# Substitutions in a nanobody against a Clostridium RelE-family toxin

The target is the RelE-family toxin component of a Clostridium toxin-antitoxin system.

Target sequence: MDIGYSDKKVQKICENKKEAIKKLGQDVALKMFQRLQWIAKAPNLDFFNTSYKFLRLHKLSGNYDGMYALDINKQYRLIFYPCNEEGEPDTESDFKSISIVTIQEVSKHYE

Starting nanobody (numbered sequentially, not by an antibody scheme): QVQLQESGGGLVQPGGSLRLSCAASGTGSSIEVMGWYRQAPGKERELVASIFSDGVTFYAESVEGRFTISRDNVKNTLYLQMNSLKPEDTAMYYCRDFMSGSWGQGTQVTVSS

The predicted pose of the binder on its target:
Amino acid sequence: MDIGYSDKKVQKICENKKEAIKKLGQDVALKMFQRLQWIAKAPNLDFFNTSYKFLRLHKLSGNYDGMYALDINKQYRLIFYPCNEEGEPDTESDFKSISIVTIQEVSKHYE
Amino acid sequence: QVQLQESGGGLVQPGGSLRLSCAASGTGSSIEVMGWYRQAPGKERELVASIFSDGVTFYAESVEGRFTISRDNVKNTLYLQMNSLKPEDTAMYYCRDFMSGSWGQGTQVTVSS
Repeated sequence: MDIGYSDKKVQKICENKKEAIKKLGQDVALKMFQRLQWIAKAPNLDFFNTSYKFLRLHKLSGNYDGMYALDINKQYRLIFYPCNEEGEPDTESDFKSISIVTIQEVSKHYE
Repeated sequence: QVQLQESGGGLVQPGGSLRLSCAASGTGSSIEVMGWYRQAPGKERELVASIFSDGVTFYAESVEGRFTISRDNVKNTLYLQMNSLKPEDTAMYYCRDFMSGSWGQGTQVTVSS
């Protein structure tokens, strides 16, 4: 899949090892890079509903409406939008048709 | 149509080793990602390990450090080296091609004294 970023701060964290370790700590940073590698190799978003189910792909609500999460560990999540072929947010299409995601943030999960 | 055939299962004592094989046939197309699942009696089928064609892997926490997944892209064959086997590893082991969703028939692994 193709990976985009919502802003340059998020991109720097996701693409720079030193920045990721500084912001997230080493354990979370390494696990985040592993998830990003799997996303890059996956053919479409449905891969995480059928093959890599242990990452618990799920829809968010409230302030994150239209966004989805994948687990990094018990405390951290990778939050993103599914996108159409133009790179625009797409919450209506089947996951088998989603080959682009935009990373919104890496955030600590409370509760 | 991808066809998958597992082999290498059997009865082994705790601490023993087995090597599972899965031969893929029926297509000349690239197989991007394959994996091993297992299903113990009364439990759901779970992903044990997977490998992409470029060697990127995943291991379930319960088998990490004990099991090694590998593949031969020339022969289209998937392997699972299982070391330090425990009774909890007793299950039917299934090979899967993730892109087609195809499953093998399974090979039984039984770890018992």

All structures and outcomes here are computed predictions, and none has been tested at the bench.

## Round 1: F52A

Binder F52, in CDR2, rests against target K41 and F47. Relative to the starting design, F52A is predicted to disfavor complex formation.

The variant cannot be placed reliably on the target, so its contacts are unknown. Removing the ring probably uncovers target F47 and the hydrocarbon stem of K41. The starting design remains the current lead.

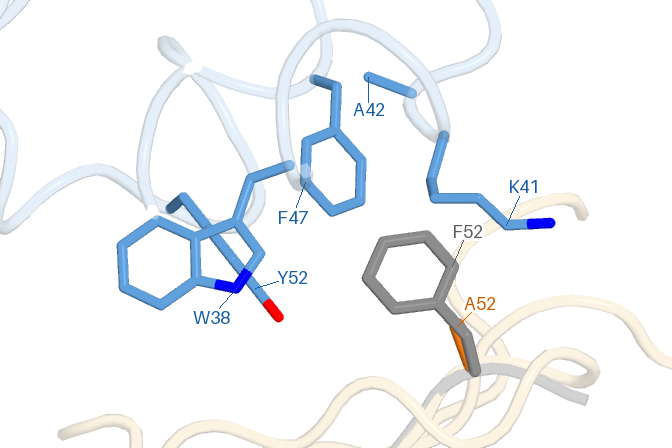
F52A laid onto the earlier pose near target K41 and F47, with the old side chain gray, the new one orange and target residues blue. Throughout, dashed lines are the polar contacts of just the one model drawn; the discussion ignores those that don't recur across predictions.

## Round 2: F98K

In CDR3, binder F98 touches target F47, S51 and Y52. If the binder takes on F98K, its complex is expected to form far less readily.

No dependable binding geometry emerges. The likely cost is putting a charged amine against a largely aromatic patch, where it would shed water with no opposite charge to compensate. F98 stays.

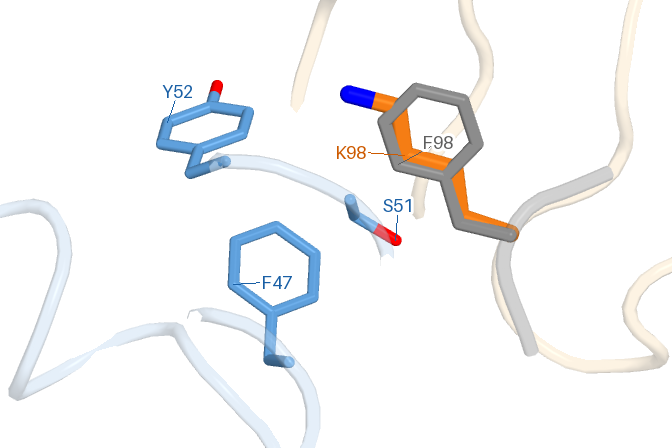
F98K overlaid on the earlier pose, with target F47, S51 and Y52.

## Round 3: V56Y

Binder V56, in CDR2, lies against Q37 on a target helix. The bottom line on V56Y is much poorer predicted binding.

Where the variant sits is uncertain. A space that suits compact valine may be unable to take a long, rigid phenol without pushing CDR2 off the helix. The substitution is dropped.

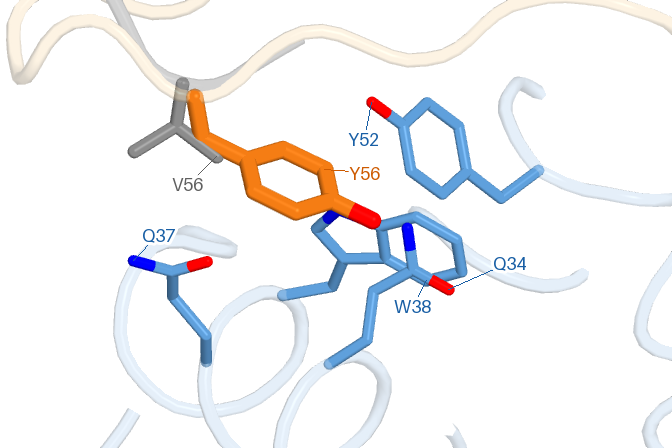
V56Y superimposed on the earlier pose, beside target Q34, Q37, W38 and Y52.

## Round 4: F58Y

Binder F58, in CDR2, meets an aromatic cluster formed by target W38, Y52 and F54. F58Y is a large computed loss for binding.

The modelled complex is too uncertain to show new contacts. Tyrosine adds only a hydroxyl, which suggests that the tip of the ring has no spare room or no suitable hydrogen-bond partner. The current lead is unchanged.

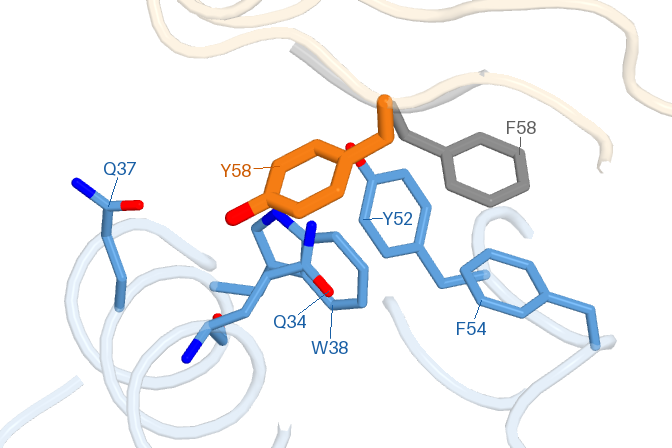
F58Y laid onto the earlier pose, among target Q34, Q37, W38, Y52 and F54.

## Round 5: F58P

Proline now replaces the same binder ring that contacts target W38, Y52 and F54. Relative to the current lead, F58P seems to strongly disfavor the modelled complex.

No trustworthy placement results. Proline restricts the backbone and lacks an amide hydrogen, so it may distort this end of CDR2 as well as changing the side-chain contacts. It is not carried forward.

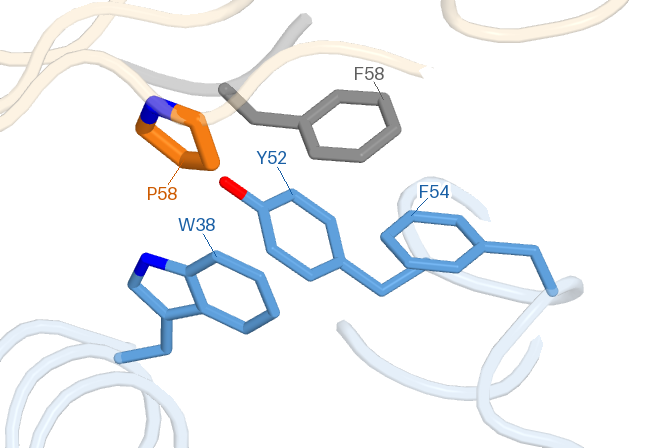
F58P with target W38, Y52 and F54.

## Round 6: I31L

Binder I31, in CDR1, makes no lasting contact with the target. With I31L, the complex is expected to form about as readily as before.

Leucine does not engage the target consistently either. Exchanging one hydrophobic isomer for another outside the contact surface plausibly changes little. The current lead keeps I31.

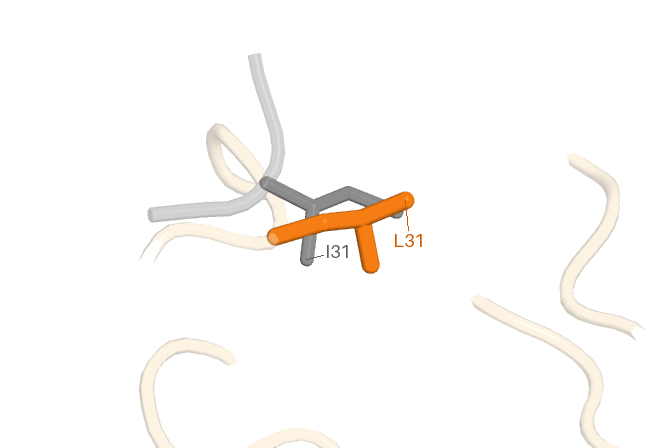
I31L, with no target residue near enough to be drawn.

## Round 7: F52L

This substitution puts an aliphatic side chain where binder F52 meets target K41 and F47. For F52L, the prediction comes down to much poorer binding.

The variant has no well-defined position on the target. Together with alanine, it suggests that hydrophobicity alone is insufficient here and that the broad, flat ring matters. The contacts do not explain why leucine fares worse than alanine. F52 is retained.

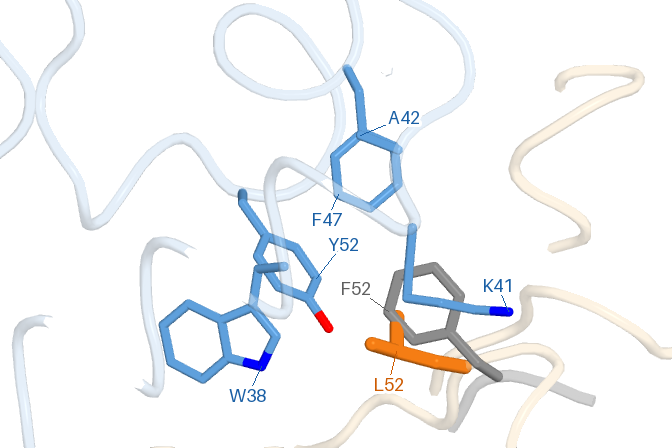
F52L overlaid on the earlier pose, near target W38, K41, F47 and Y52.

## Round 8: F58L

Leucine takes the place of binder F58 against target W38, Y52 and F54. F58L is a predicted loss for binding.

Its contacts cannot be assigned with confidence. Leucine is still nonpolar, but its forked shape may fit awkwardly among the target's rings. The current lead stands.

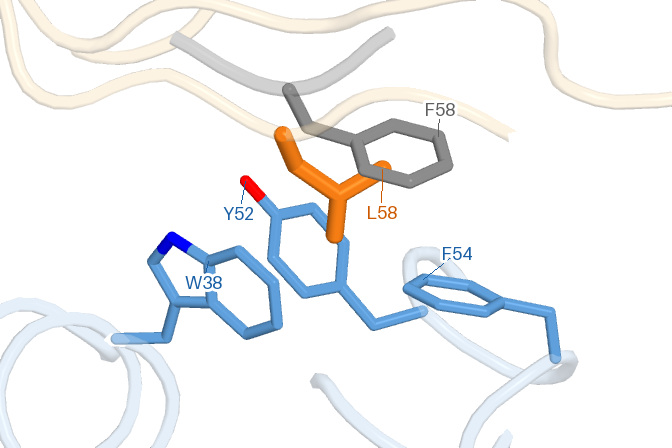
F58L beside target W38, Y52 and F54.

## Round 9: D54S

Binder D54, in CDR2, lies against target K41 and forms a salt bridge with it. Compared with the current lead, D54S is predicted to strongly disfavor complex formation.

No reliable bound arrangement is found. Serine is polar but shorter and uncharged, so loss of the charge pair with target K41 is the likely cause. D54 stays.

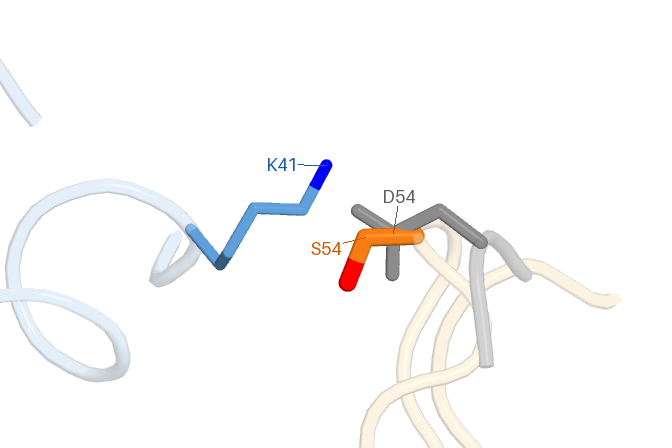
D54S laid onto the earlier pose, next to target K41.

## Round 10: F52K

Lysine replaces binder F52, the ring that covers target K41 and F47. If the binder undergoes F52K, its complex is expected to form much less readily.

The bound geometry is unresolved. Like alanine and leucine, lysine gives up the flat aromatic surface, and its positive charge may also repel target K41. The substitution is discarded.

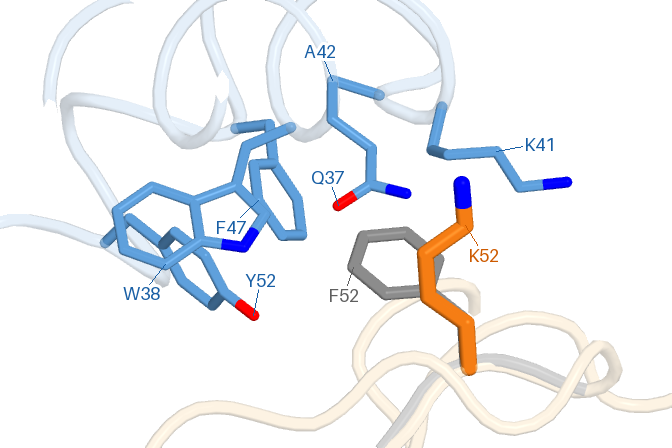
F52K superimposed on the earlier pose, with target Q37, W38, K41 and F47.

## Round 11: F58G

This substitution removes the whole side chain through which binder F58 touches target W38, Y52 and F54. The bottom line on F58G is poorer predicted binding.

The variant's interface is uncertain. Glycine offers the cluster no side-chain carbon and makes the backbone more flexible, and either effect could contribute. The starting design is still the current lead.

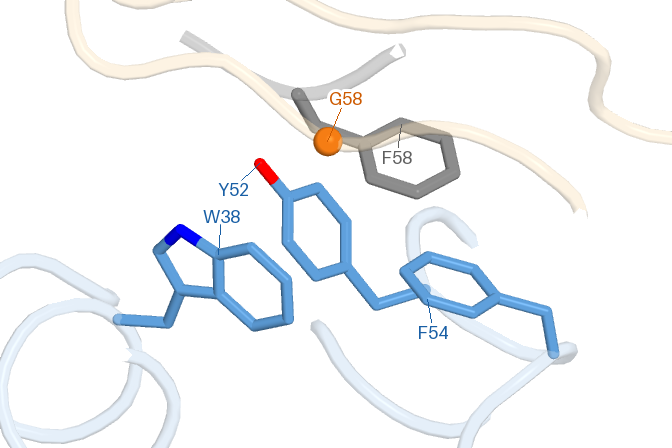
F58G facing target W38, Y52 and F54.

## Round 12: M99I

Binder M99, in CDR3, leans on P43 in a target loop. M99I is a computed gain for binding.

I99 touches the same proline, so the contacts alone do not account for the gain. Isoleucine is branched and less flexible than methionine, and it may lose less freedom on settling against the proline ring. The M99I variant becomes the current lead.

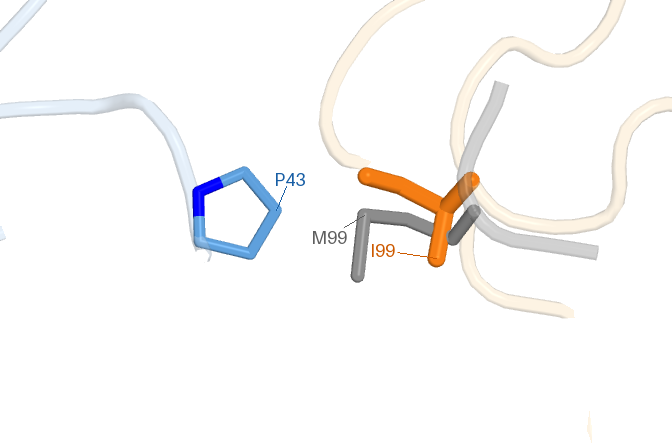
M99I next to target P43.

## Round 13: S50T

In the current lead, binder S50 of CDR2 sits against target Y52 and hydrogen-bonds to it. Relative to that design, S50T seems to strongly disfavor the predicted complex.

The variant cannot be positioned with any certainty. Threonine keeps the hydroxyl, but its extra methyl may crowd target Y52 or turn the hydroxyl away from it. S50 is kept.

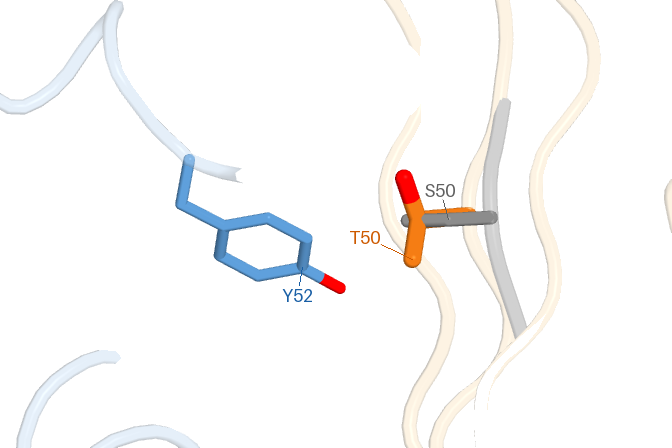
S50T overlaid on the earlier pose, beside target Y52.

## Round 14: F98L

Leucine replaces binder F98 where CDR3 meets target F47, S51 and Y52. With F98L, the complex is predicted to form more readily.

L98 keeps these neighbors and adds a backbone hydrogen bond to target S51. A smaller side chain may let the loop draw close enough for that bond while, unlike lysine, keeping the contact nonpolar. The current lead now carries F98L and M99I.

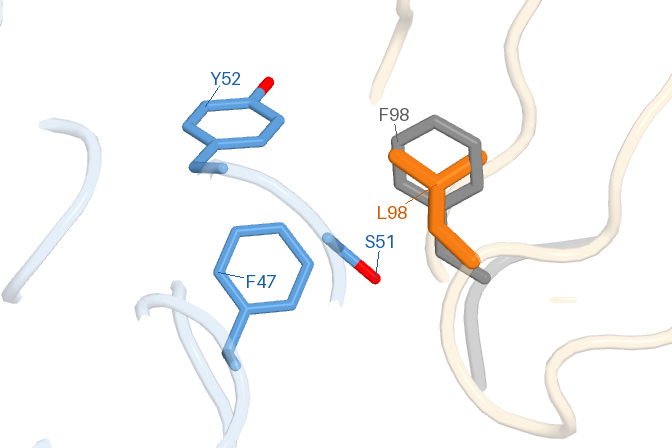
F98L with target F47, S51 and Y52.

## Round 15: F58Y

Tyrosine is tried again, now alongside the altered CDR3, with binder F58 still touching target W38, Y52 and F54. F58Y is a large predicted loss for binding.

As in round 4, no credible placement emerges. The repeat suggests that the hydroxyl causes a local problem that the CDR3 substitutions do not relieve. The current lead is unchanged.

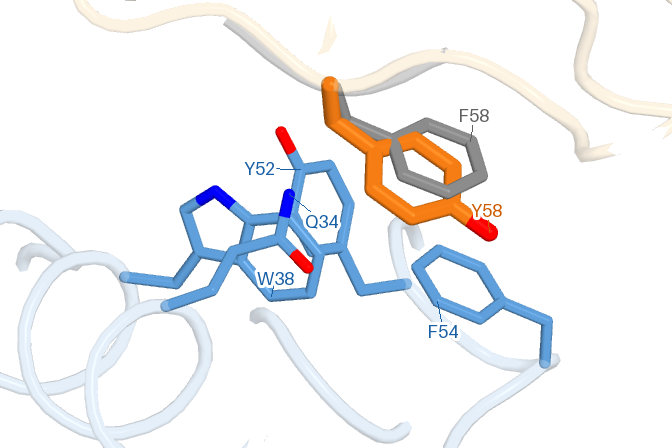
F58Y laid onto the earlier pose, near target Q34, W38, Y52 and F54.

## Round 16: F58A

Binder F58, in contact with target W38, Y52 and F54, is trimmed to a methyl group. For F58A, the bottom line is improved predicted binding.

A58 still touches target W38 and Y52 but no longer reaches F54. A methyl may let CDR2 settle against the cluster without the bulk of phenylalanine, tyrosine or leucine, and without the backbone effects of glycine or proline. Alanine is tested only with F98L and M99I present, so its benefit may depend on them. F58A is carried forward.

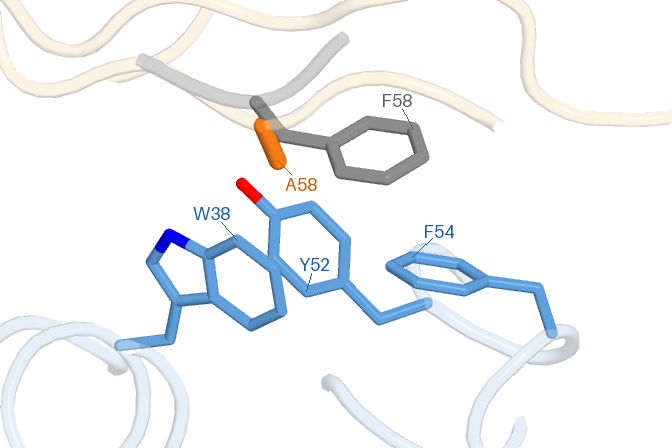
F58A beside target W38, Y52 and F54.

## The resulting design

The best design overall combines F58A, F98L and M99I. It is predicted to bind far better than the starting nanobody, and its interface is modelled with confidence.

Final sequence: QVQLQESGGGLVQPGGSLRLSCAASGTGSSIEVMGWYRQAPGKERELVASIFSDGVTAYAESVEGRFTISRDNVKNTLYLQMNSLKPEDTAMYYCRDLISGSWGQGTQVTVSS

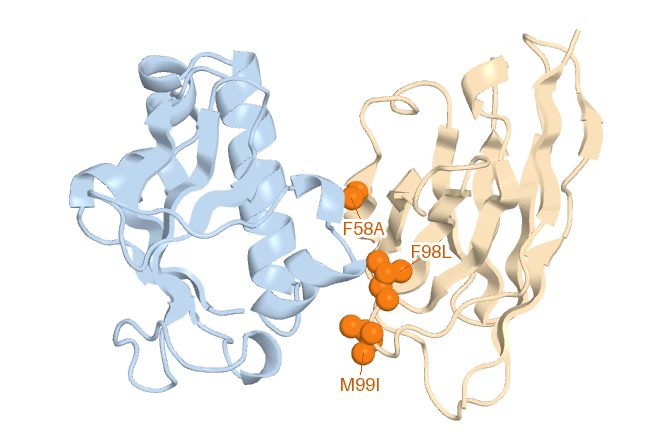
The whole final complex, with the target pale blue, the binder pale orange and the side chains changed by F58A, F98L and M99I as orange spheres.

## What this target wants from a binder

The predictions favor an interface carried by CDR2 and CDR3, gathered around target W38, K41, F47 and Y52. In CDR2, they favor a small hydroxyl at binder position 50 for target Y52, an aromatic ring at 52 against target K41 and F47, and a negative charge at 54 to pair with that lysine. Compact nonpolar residues do best nearby, with valine at binder position 56 and, given the final CDR3, alanine at 58. In CDR3, branched aliphatic side chains are preferred: leucine at 98 against target F47, S51 and Y52, and isoleucine at 99 on target P43.

Other contacts in the final model are untested by substitution. Binder V33 touches target F47, binder L47 meets target Y52 and F54, and binder E61 forms a salt bridge with target K31. Binder Y37 and R96 hydrogen-bond to the target backbone at S51 and T50, respectively, and binder T57 makes a backbone hydrogen bond to target W38.

On the binder, the predictions argue against removing the ring at 52 or the charge at 54, placing lysine at 52 or 98, and enlarging 50 to threonine or 56 to tyrosine. At 58 they disfavor tyrosine, leucine, proline and glycine. An aromatic patch on this target does not always call for an aromatic partner: the ring is favored at binder position 52, while smaller nonpolar side chains of suitable shape do better at 58 and 98.